# Substitutions in a nanobody designed against L-dopachrome isomerase

The starting design is a 114-residue nanobody (VHH) modelled across a largely helical face of L-dopachrome isomerase from Unionidae. All structures, and every call on binding, come from computational prediction rather than measurement. Numbering runs sequentially along each chain and follows no antibody scheme.

Target sequence, possibly a single domain: MTLTHVTVVLRTNVPPESIQKEFLSKMTTFISNLFGAETGNVVVELHTNIQMMRAGSTSPMINMNVHHNSDKVGTAKVELAGSIAQFLSREISMPFDRTQVLFFDTRKCS

Starting nanobody: DVQLQESGGGLVQAGGSLRLSCAASGSVSDFIIMGWWRQAPGKEREFVARIANLKGPLLADSVKGRFTISIDSAENTLALQMNRLKPEDTAVYYCFATPRDVYWGQGTQVTVSS

The two are predicted to dock like this:
Amino acid sequence: MTLTHVTVVLRTNVPPESIQKEFLSKMTTFISNLFGAETGNVVVELHTNIQMMRAGSTSPMINMNVHHNSDKVGTAKVELAGSIAQFLSREISMPFDRTQVLFFDTRKCS
Amino acid sequence: DVQLQESGGGLVQAGGSLRLSCAASGSVSDFIIMGWWRQAPGKEREFVARIANLKGPLLADSVKGRFTISIDSAENTLALQMNRLKPEDTAVYYCFATPRDVYWGQGTQVTVSS
Repeated sequence: MTLTHVTVVLRTNVPPESIQKEFLSKMTTFISNLFGAETGNVVVELHTNIQMMRAGSTSPMINMNVHHNSDKVGTAKVELAGSIAQFLSREISMPFDRTQVLFFDTRKCS
Repeated sequence: DVQLQESGGGLVQAGGSLRLSCAASGSVSDFIIMGWWRQAPGKEREFVARIANLKGPLLADSVKGRFTISIDSAENTLALQMNRLKPEDTAVYYCFATPRDVYWGQGTQVTVSS
């Protein structure tokens, strides 16, 4: 039996004061429930105040890398990215069309 | 705040079926994900199933093919249909839902006798 592990790295140009202090714990719980991973197997890394531009604009944006060992991601990337974007829109007002989510299967990197 | 209330647990013989329900005080169409975790005595909580945005189910390997997760928007409930139950399915089943924060119900006991 292989336990699901997920590490998410978020990079955004918004300042840290626009993100509530509970964001790390809320994101941890959200990822835990989205992937079916115990919270002890979830890592959330948040980087704010990053100099970023997308489509010639420095408007609020976020890039999120999801490192996982789940065989359930490959057929569900669009759904998972949509759920994550909904969460970020609700929690930090991140525009849906300025949110990028990329998935990386860590089983291929051992 | 969202209030969640589980129902439908009970005692059932192995091979039997149960249907768990989770009633929500908020509209189920507003949740990003809803689902179930379970906890057997002396064990850590175990993921069972979740459904994302009313469309995308994910089930744990241990219940895949036996359990079905669904949302009834008309009844504003989340359901877990549990078929071909085994003694190892014995646990307290907790409903969860995520609008912004994660909210949990109080749990419903499922006991599967051999």

The binder's CDR1 lies against target Phe30, Asn33, Leu34 and the helix running from Ser83 to Arg90. CDR2 reaches target Leu34, Phe35, Lys72 and Glu79, while CDR3 meets Lys26, Thr29, Asn33 and Arg90. In the framework, binder Trp37 hydrogen-bonds to target Asn33, and binder Asp61 forms a salt bridge with target Lys72.

Each round makes substitutions in the nanobody and compares the result with the reference, the best design so far.

## CDR3 and CDR1 along the target helices

Round 1 combines p.Phe96Gln and p.Val102Gln, for which much weaker binding is computed. In the reference, binder Phe96 rests against target Asn33 and binder Val102 against target Thr29. The variant cannot be placed reliably. Flexible, polar glutamines may cover these surfaces poorly, but the two effects cannot be separated.

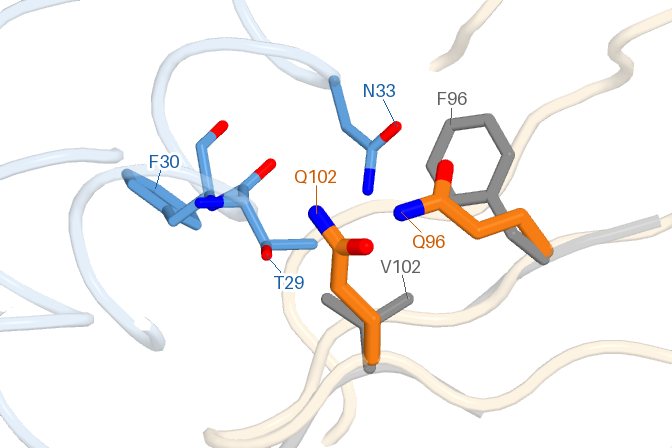
p.Phe96Gln and p.Val102Gln overlaid on the reference pose near target Thr29, Phe30 and Asn33, with old side chains gray, new ones orange and target residues blue. Dashes in these pictures mark polar contacts in a single prediction; the description keeps to bonds found in a majority of the models.

Round 2 pairs p.Phe31Tyr with p.Ile32Phe, and the predicted effect is strongly unfavorable. Binder Phe31 only grazes target Arg90, whereas binder Ile32 nestles among target Phe30, Ser83, Gln86, Phe87 and Arg90. No dependable pose emerges. A ring may be too bulky for that site, although the added hydroxyl at position 31 could also contribute.

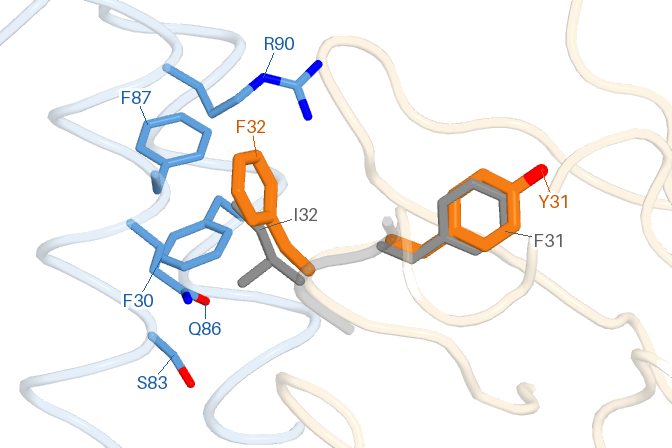
p.Phe31Tyr and p.Ile32Phe with target Phe30, Ser83, Gln86, Phe87 and Arg90.

In round 3, p.Ile32Ala alone brings a large predicted loss in complex formation. The binding mode becomes uncertain. A methyl group presumably cannot fill the space that isoleucine occupies beside target Phe30 and Phe87, which points to binder position 32 as a hydrophobic anchor.

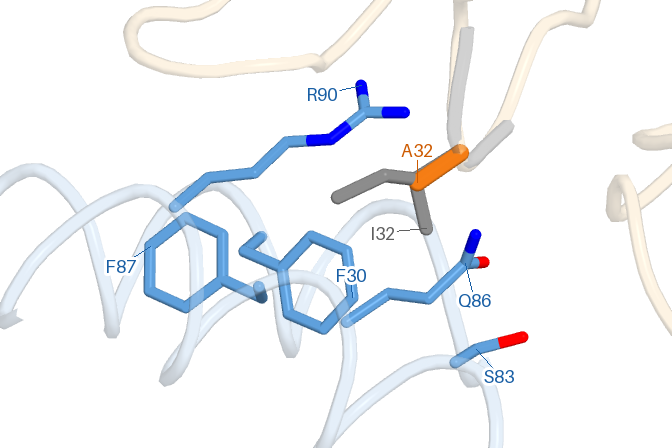
p.Ile32Ala overlaid on the reference pose among target Phe30, Ser83, Gln86, Phe87 and Arg90.

## CDR2 and the surface around target Leu34 and Glu79

With p.Gly56Tyr and p.Leu58Phe in round 4, the binder is predicted to bind more avidly. Binder Gly56 scarcely reaches target Glu79, but tyrosine lies against it. Binder Phe58 keeps the leucine's contacts with target Phe35 and Lys72, and the backbone of binder Leu59 gains a hydrogen bond to that lysine. Broader coverage by the rings is a plausible explanation. Both substitutions enter the reference.

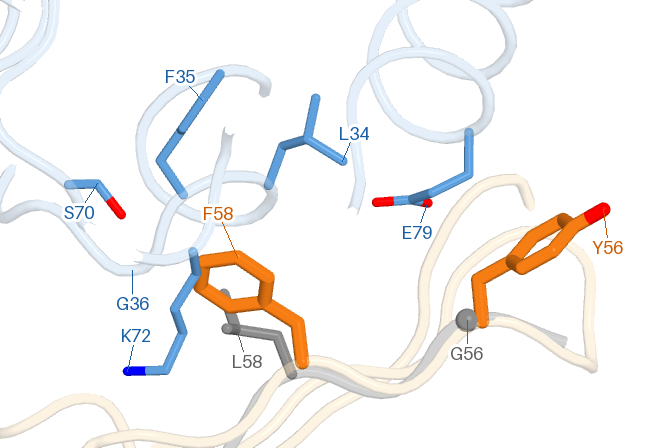
p.Gly56Tyr and p.Leu58Phe near target Leu34, Phe35, Lys72 and Glu79.

Round 5 adds p.Ile33Leu and p.Ala52Met, which are predicted to bind better than the reference. Binder Leu33 retains the isoleucine's contacts with target Phe30, Asn33 and Leu34. Binder Ala52 only brushes target Glu79 and Ser83, whereas methionine settles against both and reaches Leu80. Elsewhere, binder Asp61 gains contact with target Met1, and binder Asp101 fits against target Lys26. The longer nonpolar chain may fill a gap, though neither substitution is tested alone. Both are carried forward.

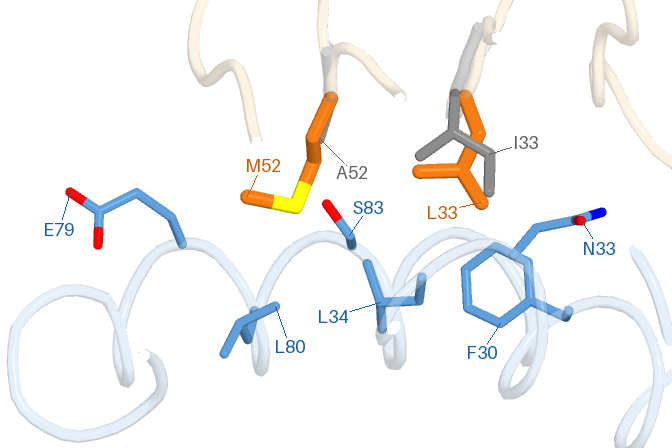
p.Ile33Leu and p.Ala52Met with target Phe30, Asn33, Leu34, Glu79, Leu80 and Ser83.

## Across the three loops

Bearing p.Ile32Thr and p.Pro99Lys in round 6, the binder is expected to bind less strongly. Threonine at CDR1 position 32 makes only glancing contacts and no longer reaches target Phe87. Lysine in CDR3 preserves the proline's backbone hydrogen bond to target Arg90, but brings positive charge near it. Binder Thr98 also loses contact with target Phe30, and the contacts gained at target Met1 and Lys26 lapse. The result is consistent with an underfilled anchor site, as in round 3.

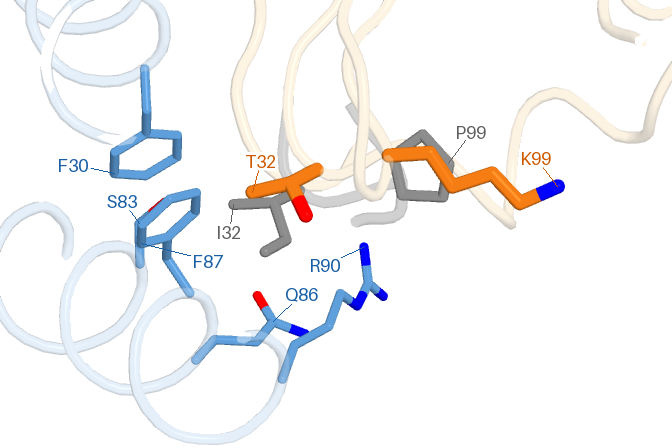
p.Ile32Thr and p.Pro99Lys beside target Phe30, Ser83, Gln86, Phe87 and Arg90.

For p.Tyr56Arg with p.Phe96Leu in round 7, the computed binding is far weaker. The pair removes the rings lying against target Glu79 and Asn33, and no trustworthy pose remains. Arginine could in principle pair with the glutamate, but any such benefit does not rescue this combination.

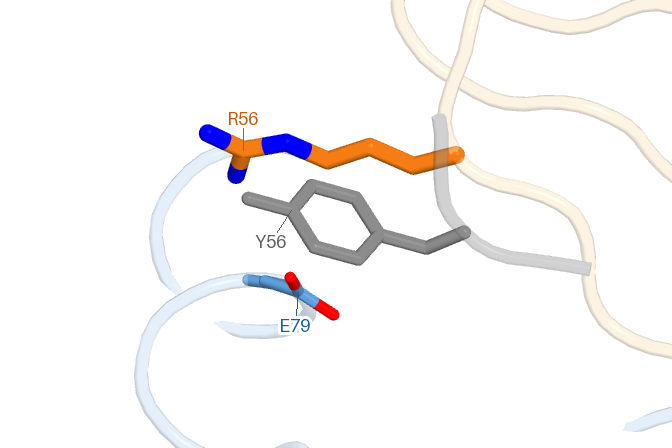
p.Tyr56Arg beside target Glu79.

Round 8 tests p.Leu59Tyr alone, with an unfavorable predicted effect. By this stage binder Leu59, in CDR2, has no persistent target contact, and tyrosine makes none either. Binder Arg100 loses its packing and hydrogen bond with target Arg90, while a like-charge approach between binder Lys64 and target Lys72 disappears. The effect seems indirect, and the local contacts do not explain it.

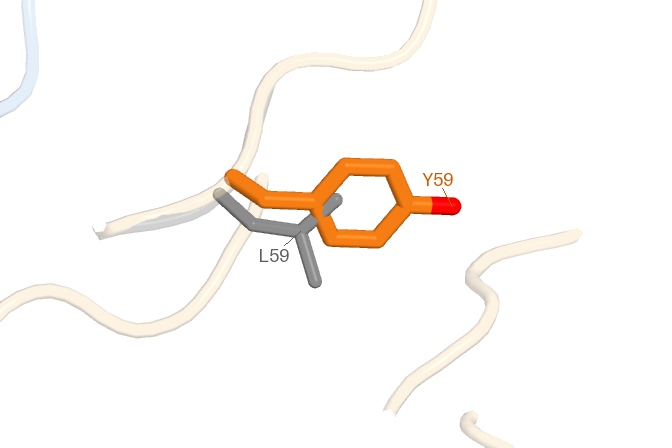
p.Leu59Tyr, with no target residue close enough to be drawn.

In round 9, p.Leu33Ala and p.Leu59Asn give a large predicted loss in complex formation. Binder Ala33 gives up the leucine's contacts with target Phe30, Asn33 and Leu34, and binder Asn59 merely skims target Lys72. Binder Met52 gains contact with target Leu34, but binder Asp61, Thr98 and Arg100 each lose an interaction. Emptying the hydrophobic site at position 33 is a likely contributor.

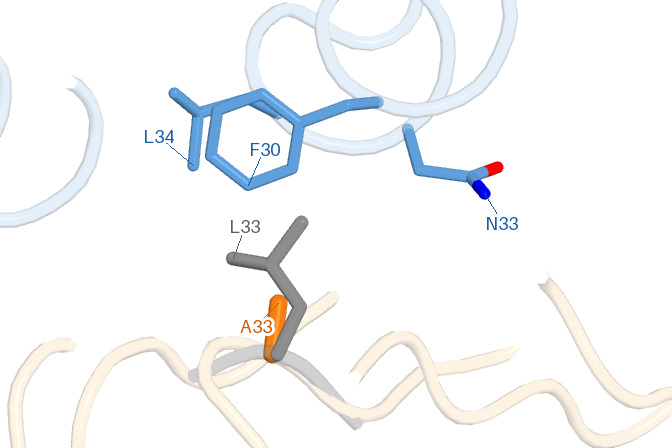
p.Leu33Ala near target Phe30, Asn33 and Leu34.

With p.Leu33Ala and p.Asn53Val in round 10, the binder is predicted to bind much less avidly. Besides shortening the same leucine, this pair replaces the CDR2 amide that hydrogen-bonds to target Ser83 with a side chain unable to do so. The placement becomes unreliable. Both alanine variants at position 33 fare badly, although each carries a second substitution.

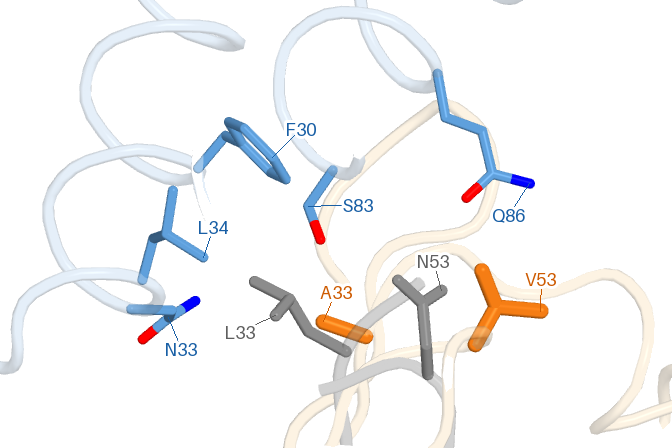
p.Leu33Ala and p.Asn53Val with target Phe30, Asn33, Leu34, Ser83 and Gln86.

Round 11 introduces p.Ile32Tyr and p.Arg50Lys, predicted to bind far worse than the reference. The model finds no convincing arrangement. Tyrosine may crowd the site between target Phe30 and Phe87, as suggested for phenylalanine. Lysine keeps the charge of binder Arg50 but may not reproduce its hydrogen bond to the backbone of target Leu34.

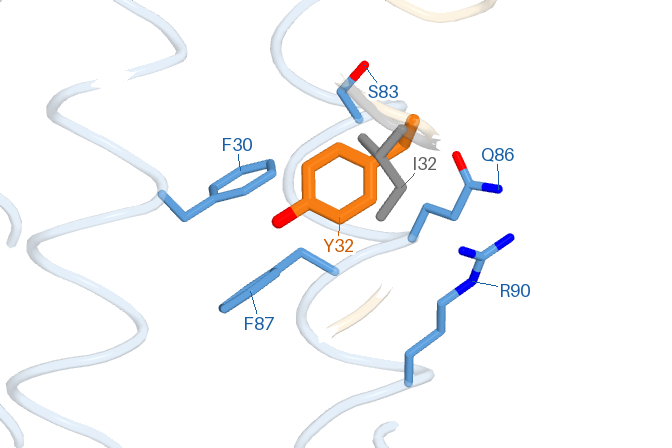
p.Ile32Tyr overlaid on the reference pose among target Phe30, Ser83, Gln86, Phe87 and Arg90.

Bearing p.Phe58Tyr and p.Phe96Leu in round 12, the binder is expected to bind much less strongly. One substitution adds a hydroxyl to the ring against target Phe35 and Lys72, and the other removes the ring against target Asn33. The pose is again uncertain. Because p.Phe96Leu also appears in round 7, it is a shared suspect, and tyrosine at position 58 cannot be judged separately.

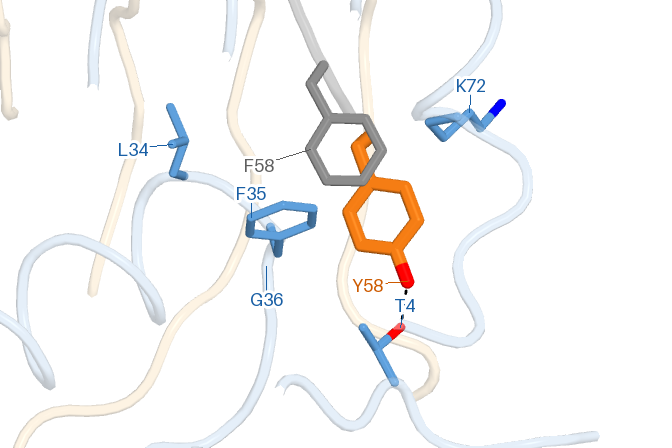
p.Phe58Tyr near target Leu34, Phe35, Gly36 and Lys72.

## CDR3 and CDR1 around target Phe30 and Arg90

For p.Thr98Pro and p.Arg100Ser in round 13, weaker binding is computed. Binder Thr98 sits against target Phe30, which proline only grazes. Binder Arg100 lies along target Arg90 and hydrogen-bonds to its backbone, whereas serine just brushes target Thr29. Binder Pro99 also loses its backbone bond to Arg90, and binder Asp101 its packing against target Lys26, suggesting a general loosening of CDR3.

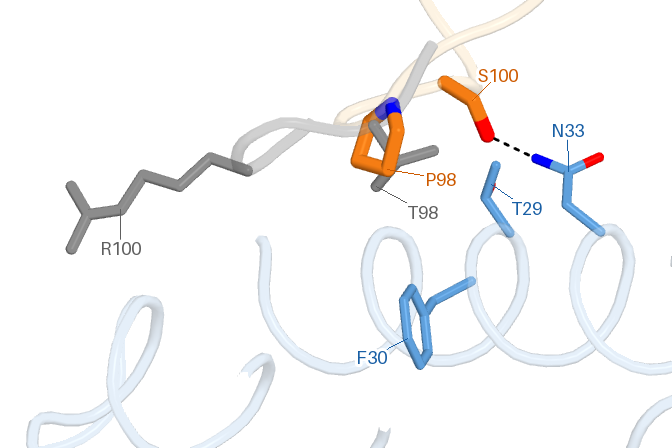
p.Thr98Pro and p.Arg100Ser near target Thr29, Phe30 and Asn33, with the reference binder overlaid on the new pose.

Round 14 tests p.Val28Ile alone, and the predicted effect is favorable. Neither side chain at this CDR1 position maintains contact with the target, so contacts do not account for the gain. The extra carbon might help support the loop from within. The substitution joins the reference.

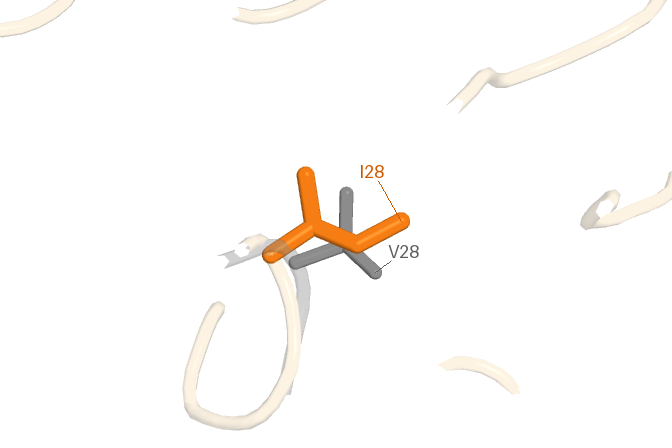
p.Val28Ile, with no target residue close enough to be drawn.

In round 15, p.Phe96Asn and p.Pro99Tyr produce a predicted loss in complex formation. Binder Asn96 trades ring packing for a hydrogen bond to target Asn33. Binder Tyr99 keeps the backbone bond to target Arg90 and also rests against it. Binder Thr98 gains contact with target Phe87, and binder Asn53 switches its hydrogen bond from target Gln86 to Ser83. However, binder Trp37 loses contact with target Glu38, and binder Arg100 loses a salt bridge with target Glu91. The new interactions apparently do not make up for those surrendered.

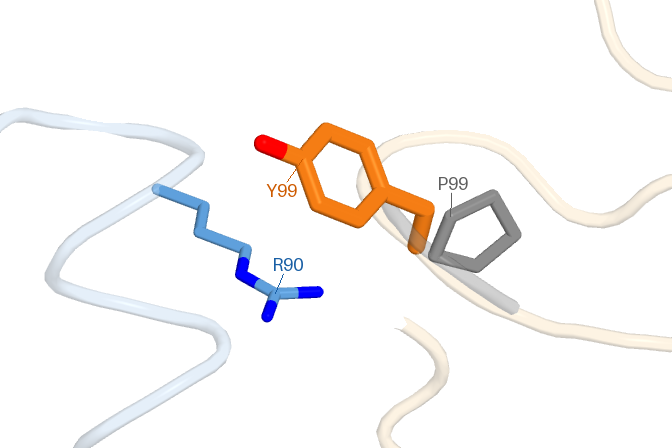
p.Pro99Tyr beside target Arg90.

## The flanks of target Asn33 and Ser83

With p.Phe58Ile and p.Phe96Arg in round 16, the binder is predicted to bind far less avidly. The rings against target Phe35, Lys72 and Asn33 give way to a branched chain and a charged one, and the complex cannot be modelled with confidence. Lost flat packing surface is a possible cause, at either position or both.

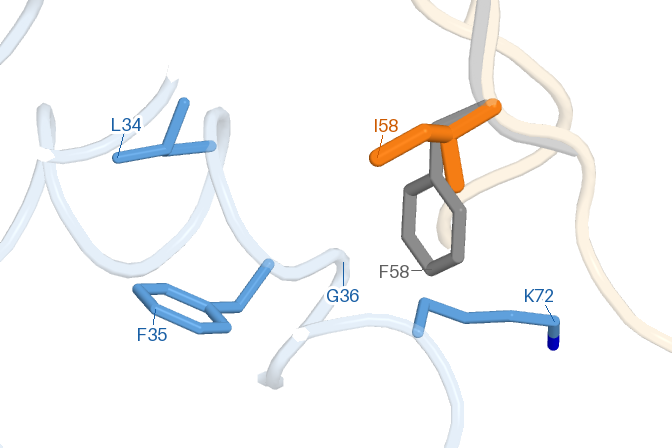
p.Phe58Ile overlaid on the reference pose near target Leu34, Phe35, Gly36 and Lys72.

Round 17 combines p.Asp30Glu and p.Leu33Arg, predicted to bind much worse than the reference. No reliable pose results. Binder Asp30 bonds to target Arg90 through its backbone, which glutamate could in principle preserve. Arginine at position 33 is the likelier problem, since it would put a charge against nonpolar target Phe30 and Leu34.

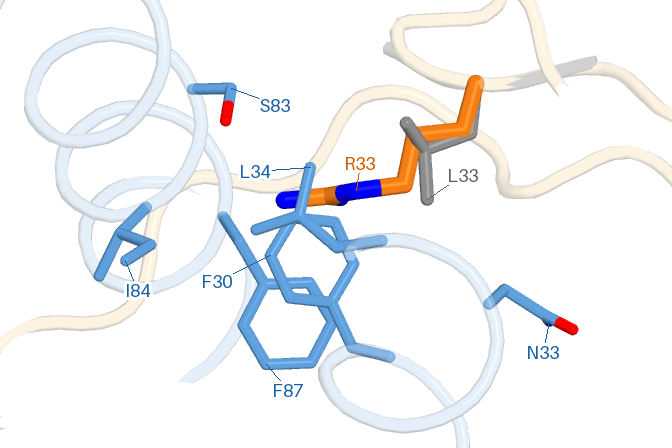
p.Leu33Arg overlaid on the reference pose near target Phe30, Asn33, Leu34, Ser83 and Phe87.

Bearing p.Asn53Gly and p.Leu59Phe in round 18, the binder is expected to bind far less strongly. Binder Asn53 hydrogen-bonds to target Gln86, whereas glycine makes no lasting contact. Binder Phe59, like the leucine in this reference, only skims target Lys72. The lost bond and a more flexible CDR2 may matter, but round 8 shows that a ring at position 59 can be costly by itself.

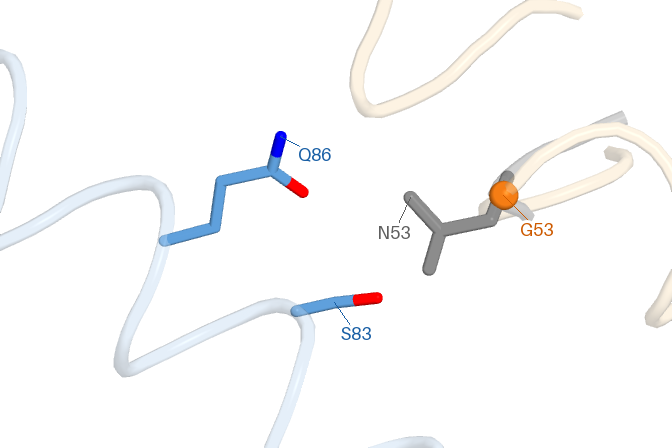
p.Asn53Gly near target Ser83 and Gln86.

## The resulting interface

The best design is that of round 14, carrying p.Val28Ile, p.Ile33Leu, p.Ala52Met, p.Gly56Tyr and p.Leu58Phe. Its interface is modelled with confidence, and its predicted binding is far better than that of the starting design.

Final nanobody: DVQLQESGGGLVQAGGSLRLSCAASGSISDFILMGWWRQAPGKEREFVARIMNLKYPFLADSVKGRFTISIDSAENTLALQMNRLKPEDTAVYYCFATPRDVYWGQGTQVTVSS

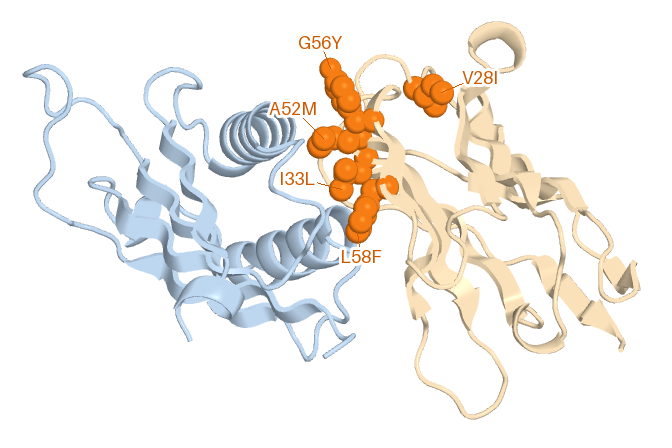
The whole final complex, with the target pale blue, the binder pale orange and side chains that differ from the start as orange spheres.

The predictions favor a core of medium-sized aliphatic side chains: binder Ile32 between target Phe30 and Phe87, binder Leu33 against target Phe30 and Leu34, and binder Met52 reaching target Leu34 and Leu80. Around it they favor aromatic rings, with binder Tyr56 on target Glu79, Phe58 on target Phe35 and Lys72, and Phe96 on target Asn33. Every variant replacing Phe96 fares worse, although each includes another substitution.

The favored design also keeps polar partners at the rim. Binder Arg50 bonds to the backbone of target Leu34, and binder Asn53 to target Gln86. Binder Arg100 engages target Arg90 and Glu91, while binder Asp61 and Asp101 pair with target Lys72 and Lys26, respectively. Away from direct contact, isoleucine is preferred to valine at binder position 28, and leucine to tyrosine at 59.

The predictions most clearly discourage shrinking binder Ile32. On the evidence of paired substitutions, they also disfavor a ring at position 32, a small or charged residue at 33, and removing the side chains that hydrogen-bond at 53 and 100.